# A nanobody against dihydrofolate reductase

A phenylalanine on a helix is our landmark on this actinomycete dihydrofolate reductase. Around it lie greasy side chains, a flanking loop and two positive charges.

Here is the target: MKVVAIAAVADNGVIGSGQEMLWHISADFRRFKAVTMGHTLVFGRRTFEQVGKLPGRRHIICTRDPHWSHEGVDVATSLCQAVEMAREAGEEICFVAGGGQIYADAFELCDELDITEVHQSPNGAVRFPAIDPAVWVEVRREPRDGFDFVGYRRRA

And here is the starting nanobody: QVQLVESGGGLVQAGGSLRLSCAASGSIRSIHIMGWYRQAPGKERELVAAILRLGGSTYYADSVKGRFTISRDNAKNTVYLQMNSLKPEDTAVYYCAALKYYEGDPYWGQGTQVTVSS

The two are predicted to dock like this:
Amino acid sequence: MKVVAIAAVADNGVIGSGQEMLWHISADFRRFKAVTMGHTLVFGRRTFEQVGKLPGRRHIICTRDPHWSHEGVDVATSLCQAVEMAREAGEEICFVAGGGQIYADAFELCDELDITEVHQSPNGAVRFPAIDPAVWVEVRREPRDGFDFVGYRRRA
Amino acid sequence: QVQLVESGGGLVQAGGSLRLSCAASGSIRSIHIMGWYRQAPGKERELVAAILRLGGSTYYADSVKGRFTISRDNAKNTVYLQMNSLKPEDTAVYYCAALKYYEGDPYWGQGTQVTVSS
Repeated sequence: MKVVAIAAVADNGVIGSGQEMLWHISADFRRFKAVTMGHTLVFGRRTFEQVGKLPGRRHIICTRDPHWSHEGVDVATSLCQAVEMAREAGEEICFVAGGGQIYADAFELCDELDITEVHQSPNGAVRFPAIDPAVWVEVRREPRDGFDFVGYRRRA
Repeated sequence: QVQLVESGGGLVQAGGSLRLSCAASGSIRSIHIMGWYRQAPGKERELVAAILRLGGSTYYADSVKGRFTISRDNAKNTVYLQMNSLKPEDTAVYYCAALKYYEGDPYWGQGTQVTVSS
């Protein structure tokens, strides 16, 4: 099973928001839907409560609250547990879709990063982990107007 | 499941003002972003302004910064576009749009014509 972090990240490392950053990229949303359709999405509870259920995808929601539940989603108490639930189910790909703490927890487990690099530097407190070029190799870049779609693979 | 109804378009002299309204109904809790796009004849539809449905952060295209203001009314599920210092190049059909995170296509209103004469 391949573990992939999928995120939109500004030039200054800021990711989408607990501060409700407006980056209005229909192409990014369309690509996210196309890439993740039929696969598993892992969210933190707070991000899931903002995003909601996305059709055609399995949801595993990370929370430490043992009493939290939601119709039609699976619940994990840690990111590691969420990844193992997807692996045990025979999933080909497990997408880690945020938020910030979930990306931080997942980063060592990821085989690939699917990043939309947004060419803005907004204010924000929540940041994606540093993509160290000693660890991560850029393997794909698709330039667009104001952003790039970028793939990274972990160095062997 | 989301319906958007625009109003407030019309004919105005250059330098004048108009206020557009967009009333949202239906499954609006799933909507994260509301905004205004415009389409001039023979051109592609372009984003003009956007606002988060909750929290109130805003975005403006460079061509309208300082002249246009997007706002919302919490009680009426309505988004407004105040257009000041209008120019002939602002002439277009203005569309209200609503987006969910990670859904590729917006919900669209019917559009309202704005015509700015010299």

Our landmark is the target's Phe29, counting straight along each chain without antibody numbering. Every structure and outcome here is a model's prediction, and none is a bench measurement. Each round makes its swaps in the nanobody that is best so far, the incumbent.

## CDR3 and the Phe29 helix

We begin with L99I, where the binder's leucine only grazes the target's Ser26. The swap is predicted to be harmless, but no improvement, and the incumbent stays. Isoleucine rests against Phe29, so the position seems to accept either greasy shape.

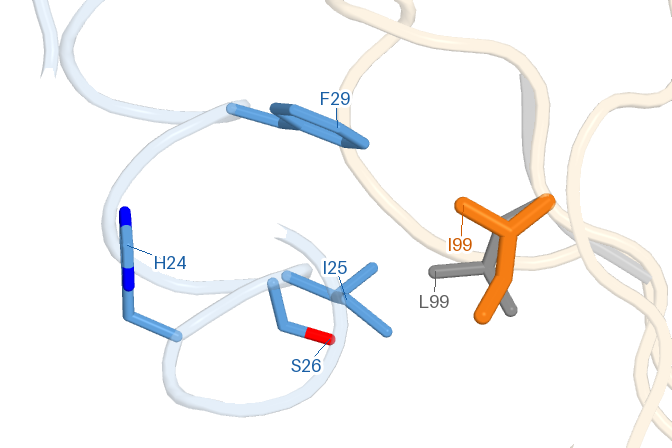
L99I near the target's Ser26 and Phe29, with the old side chain gray, the new one orange and target residues blue. These views use one predicted model apiece and draw its polar contacts as dashes; the text counts only contacts that most of the models share.

Next comes E103Y, replacing a glutamate that forms a salt bridge with the target's Lys33. This is a predicted loss, and we keep the glutamate. The model cannot place the variant with confidence, perhaps because a bulky neutral ring cannot stand in for the charge pair.

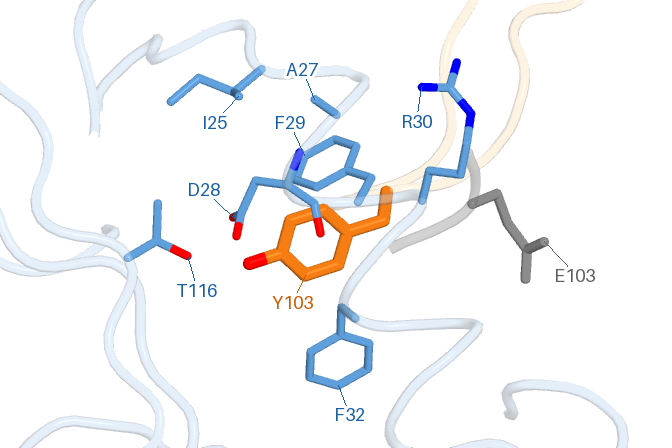
E103Y laid onto the earlier pose, near the target's Phe29, Arg30 and Phe32.

## CDR2, CDR1 and the loop around Leu22

Round three is T58F, at a threonine that brushes the target's Leu22. Predicted binding is essentially unchanged, so the incumbent holds. The ring meets the target's Gln19 and the pose shifts: the binder's Tyr102 reaches Phe43, while its His32 loses a hydrogen bond to the Gln50 backbone. Such changes may cancel out.

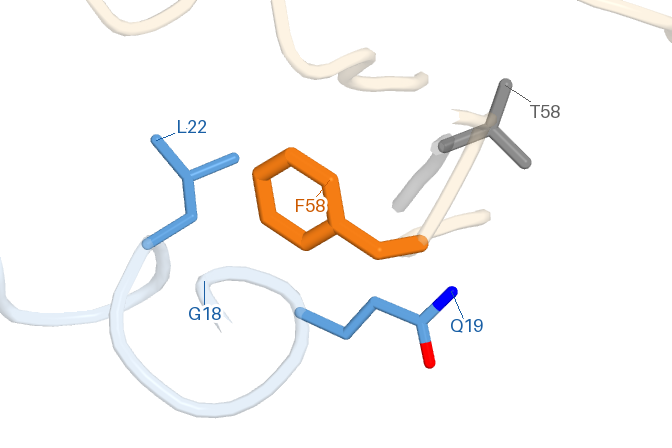
T58F beside the target's Gly18, Gln19 and Leu22.

I51N changes another residue that scarcely reaches the target's Leu22. It is predicted to make little difference, and is not kept. Asparagine finds no lasting partner, though the pose shifts. Presumably there was little contact to lose.

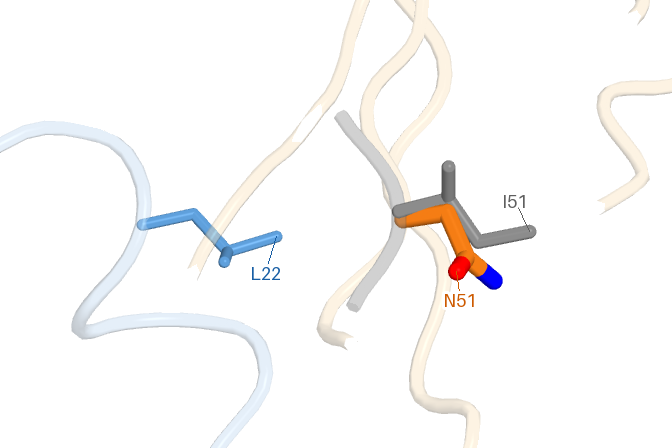
I51N with the target's Leu22.

Now take S30N/S57D. The binder's Ser30 has no regular partner, and its Ser57 lies against the target's Leu22. The pair is predicted to bind better and becomes the incumbent. Asn30 hydrogen-bonds to the backbone of the target's Gln50 and Val51, while Asp57 skims residues 17 to 19. In the shifted pose, the binder's His32 trades its hydrogen bond for contact with Phe29, and its Leu54 meets Gln50. Asparagine's longer reach may help, but we cannot divide the credit.

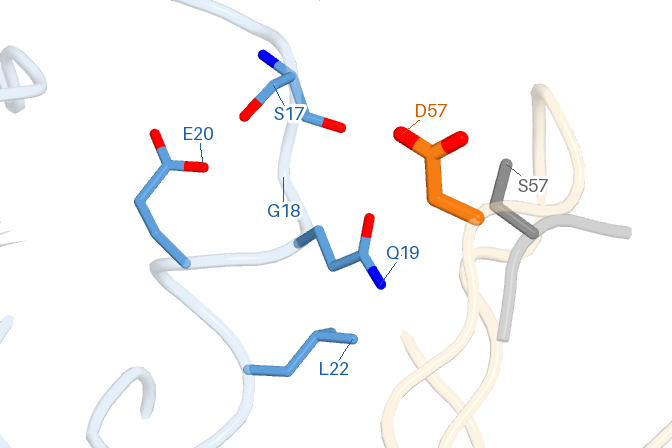
S57D beside the target's Ser17, Gly18, Gln19, Glu20 and Leu22.

## CDR3 from base to tip

With P106I, we replace a proline that makes only glancing contact with the target's Ser26. The result is a predicted gain, and we carry it forward. Isoleucine nestles against Leu22 and Ser26. The pose shifts, letting the binder's framework Tyr37 touch Leu22 and hydrogen-bond to its backbone, although Asn30 loses its bond to Gln50. Burying the target's leucine between these two side chains plausibly outweighs the contacts given up.

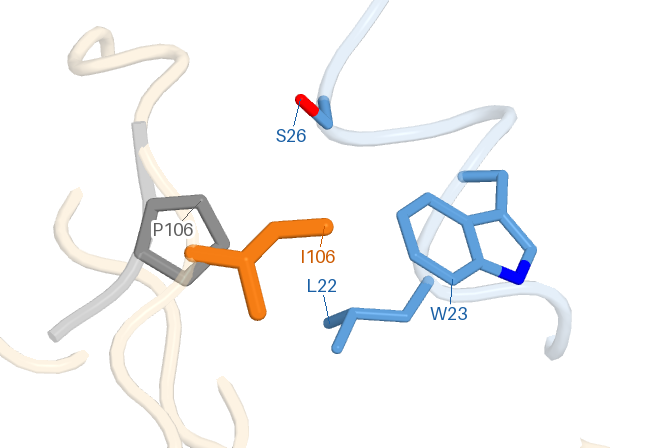
P106I with the target's Leu22, Trp23 and Ser26.

Round seven tries A97M, where the binder's alanine is just within reach of the target's Leu22. The predicted loss is large, and alanine stays. Methionine contacts the target's Ile25, but in a different pose altogether, suggesting that the previous arrangement has no room for it.

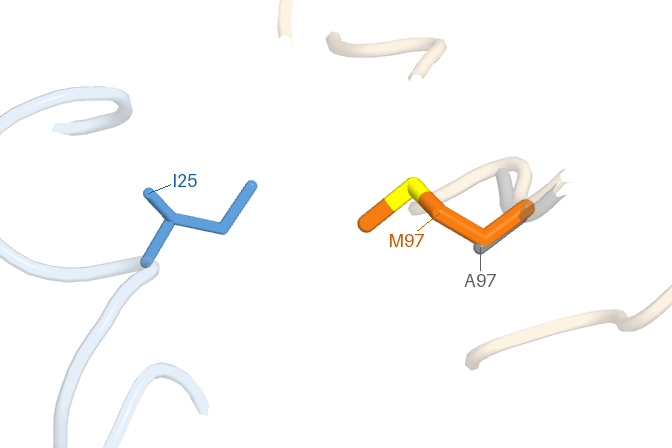
A97M near the target's Ile25, with the old binder laid onto the new pose.

Then we have G104N. This glycine hydrogen-bonds through its backbone to the target's Ser26 and Arg30. The variant is predicted to bind far worse and is dropped. No reliable pose emerges. Glycine lets a loop bend sharply and approach closely, and asparagine may hinder either.

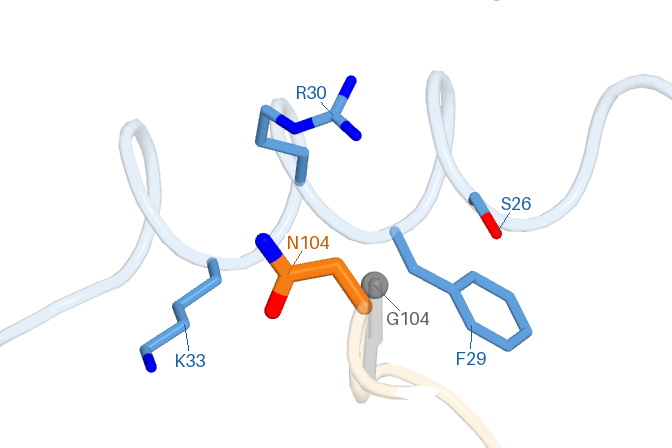
G104N with the target's Ser26, Phe29, Arg30 and Lys33.

Y102H changes a tyrosine surrounded by the target's Phe29, Phe32, Phe43, Val51 and Leu54. It is predicted to be very harmful, so tyrosine remains. The model finds no convincing placement. Histidine is smaller and more polar, and probably fills this oily pocket poorly.

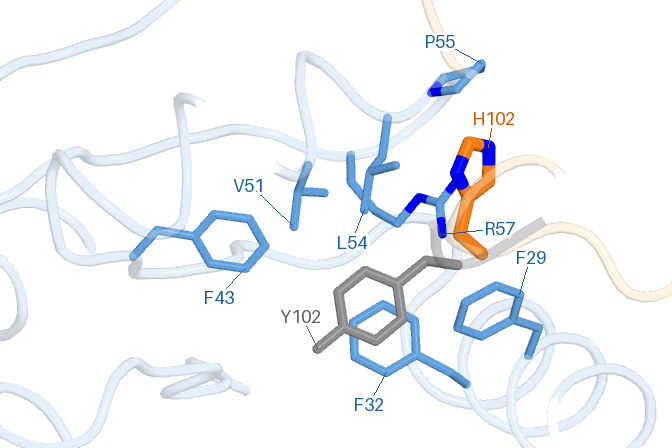
Y102H among the target's Phe29, Phe32, Phe43, Val51 and Leu54.

In Y101D/G104L, the binder's tyrosine starts against the target's Gln50 and Val51, and the glycine has its backbone bonds to Ser26 and Arg30. We see a steep predicted loss, and keep neither swap. The pose is uncertain. Losing glycine could be enough, so we cannot judge the aspartate separately.

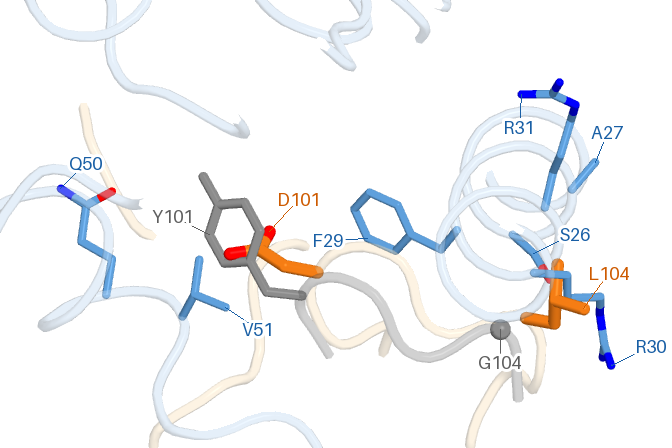
Y101D/G104L laid onto the earlier pose, near the target's Ser26, Arg30, Gln50 and Val51.

G104Y puts a ring at that same glycine, beside the target's Ser26 and Arg30. Predicted binding is much worse, and the incumbent stands. With no trustworthy pose to inspect, we can only infer that tyrosine crowds the helix or distorts the loop.

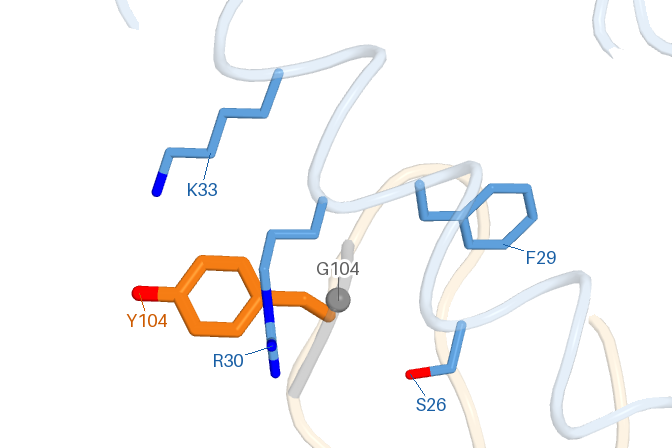
G104Y with the target's Ser26, Phe29, Arg30 and Lys33.

Round twelve is K100F, at a lysine that hardly touches the target's Phe29. The swap is predicted to be severely harmful and is discarded. The ring makes equally little contact, but the pose shifts. The binder's Tyr37 loses its hydrogen bond to Leu22 and its Ile106 leaves that residue, while Glu103 regains a salt bridge to Lys33 that had lapsed. The damage looks indirect, perhaps through the shape of CDR3.

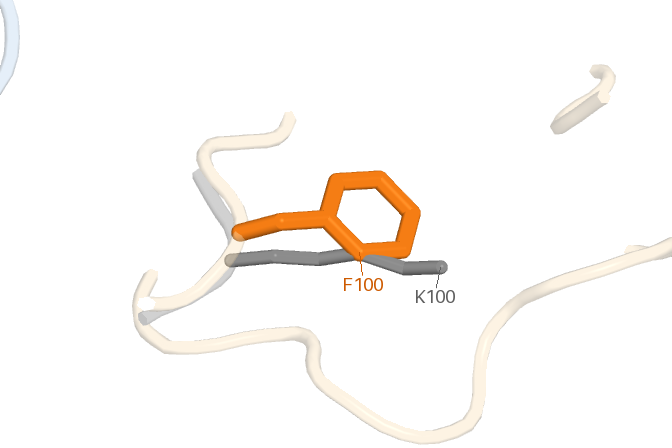
K100F, with no target residue close enough to be drawn.

Consider Y101L/D105S. The tyrosine leans on the target's Gln50 and Val51, and the aspartate forms a salt bridge with Arg30. Together they give a large predicted loss, and both are set aside. The model offers no dependable pose. Removing the ring, the charge or both could be responsible.

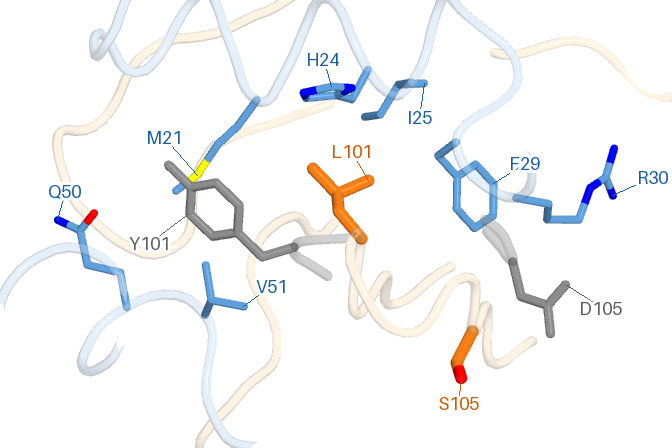
Y101L/D105S with the target's Phe29, Arg30, Gln50 and Val51.

G104S adds only a small side chain to the glycine bonded to the target's Ser26 and Arg30. It is predicted to bind far worse, so glycine stays. Again the pose is unresolved. Since small and large replacements fare alike, the position probably needs glycine's backbone freedom or its lack of a side chain.

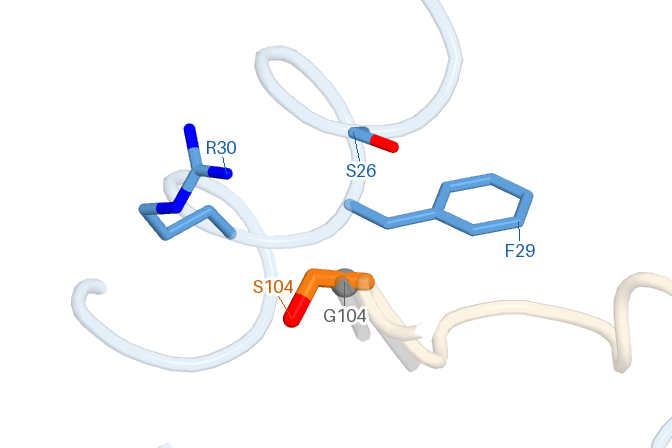
G104S with the target's Ser26, Phe29 and Arg30.

## Between Phe29 and Gln50

We turn to H32L/L54F. The binder's His32 sits against the target's Phe29, and the binder's Leu54 against Gln50. The pair is predicted to be harmful, and the incumbent remains. Leu32 still meets Phe29, but Phe54 has no stable partner. The binder's Tyr101 gains a hydrogen bond to Gln50, while Tyr37 loses its bond to Leu22 and Ile106 loses that contact too. A looser hold on Leu22 may explain the result, though neither swap can be singled out.

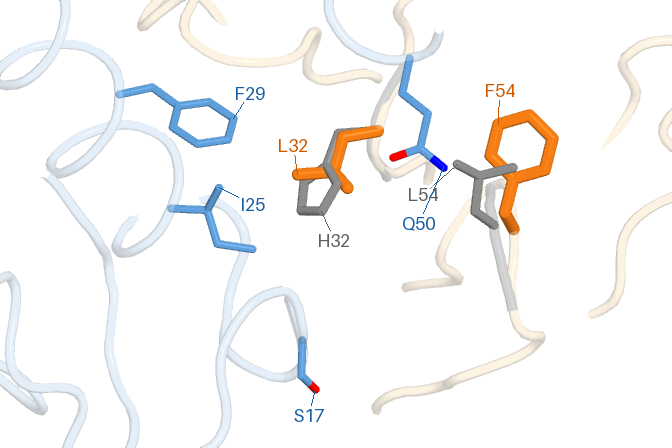
H32L/L54F with the target's Ser17, Ile25, Phe29 and Gln50.

H32Y changes only that histidine next to the target's Phe29. This swap is predicted to be helpful and gives us a new incumbent. Tyrosine keeps Phe29, adds Ile25 and hydrogen-bonds to the target's Ser17. A larger ring with a polar tip seems suited to a greasy patch with a polar rim.

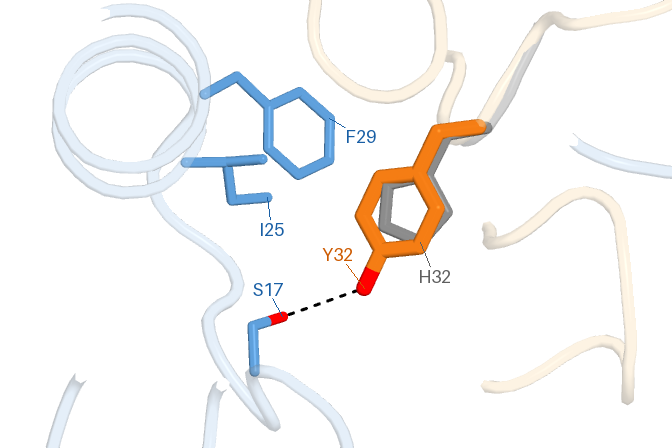
H32Y with the target's Ser17, Ile25 and Phe29.

In L54S/Y101W, the binder's leucine touches the target's Gln50, and its tyrosine touches both Gln50 and Val51. The outcome is a predicted gain, and both swaps are kept. Ser54 now barely reaches Gln50, while Trp101 keeps both of tyrosine's partners. The broader ring may cover them better, or serine may suit an exposed spot. The contacts alone do not settle it.

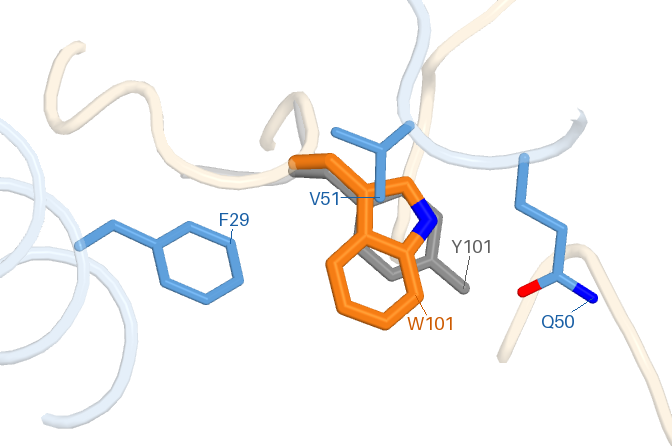
Y101W with the target's Phe29, Gln50 and Val51.

## The whole interface

That incumbent is the best design overall, carrying S30N/H32Y/L54S/S57D/Y101W/P106I. It is predicted to bind far better than the start, and the model is confident in its interface.

Its sequence is: QVQLVESGGGLVQAGGSLRLSCAASGSIRNIYIMGWYRQAPGKERELVAAILRSGGDTYYADSVKGRFTISRDNAKNTVYLQMNSLKPEDTAVYYCAALKWYEGDIYWGQGTQVTVSS

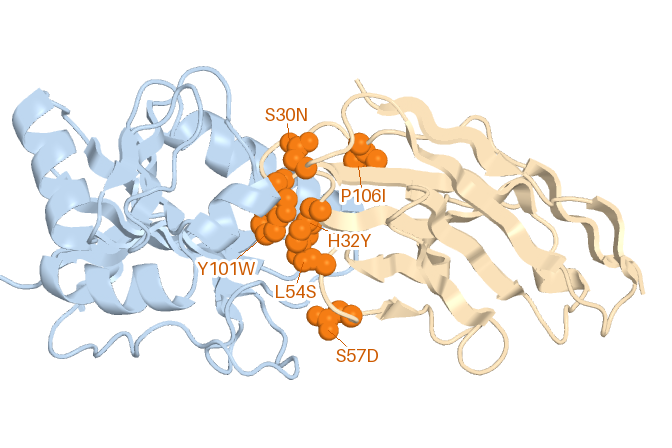
The final complex, with the target pale blue, the binder pale orange and side chains that differ from the start as orange spheres.

So what does this target want? The predictions favor large aromatics around its Phe29: the binder's Tyr102 in the pocket reaching Phe32 and Phe43, Tyr32 across Ile25 and Phe29, and Trp101 on Gln50 and Val51, though tryptophan is tested only alongside Ser54.

Around the target's Leu22 and Trp23, they favor hydrophobic cover from the binder's Leu99, Ile106, Tyr37 and Trp108, with Tyr37 also bonding to the Leu22 backbone. Along the helix, they favor glycine at binder position 104, and the modelled salt bridge from Asp105 to the target's Arg30 argues for keeping an acid there.

The predictions disfavor a smaller polar ring at binder position 102, extra bulk at 97, and aromatics in place of Lys100 or Glu103, even though neither of those two is a steady contact in the final model. Above all, they favor leaving Gly104 without a side chain.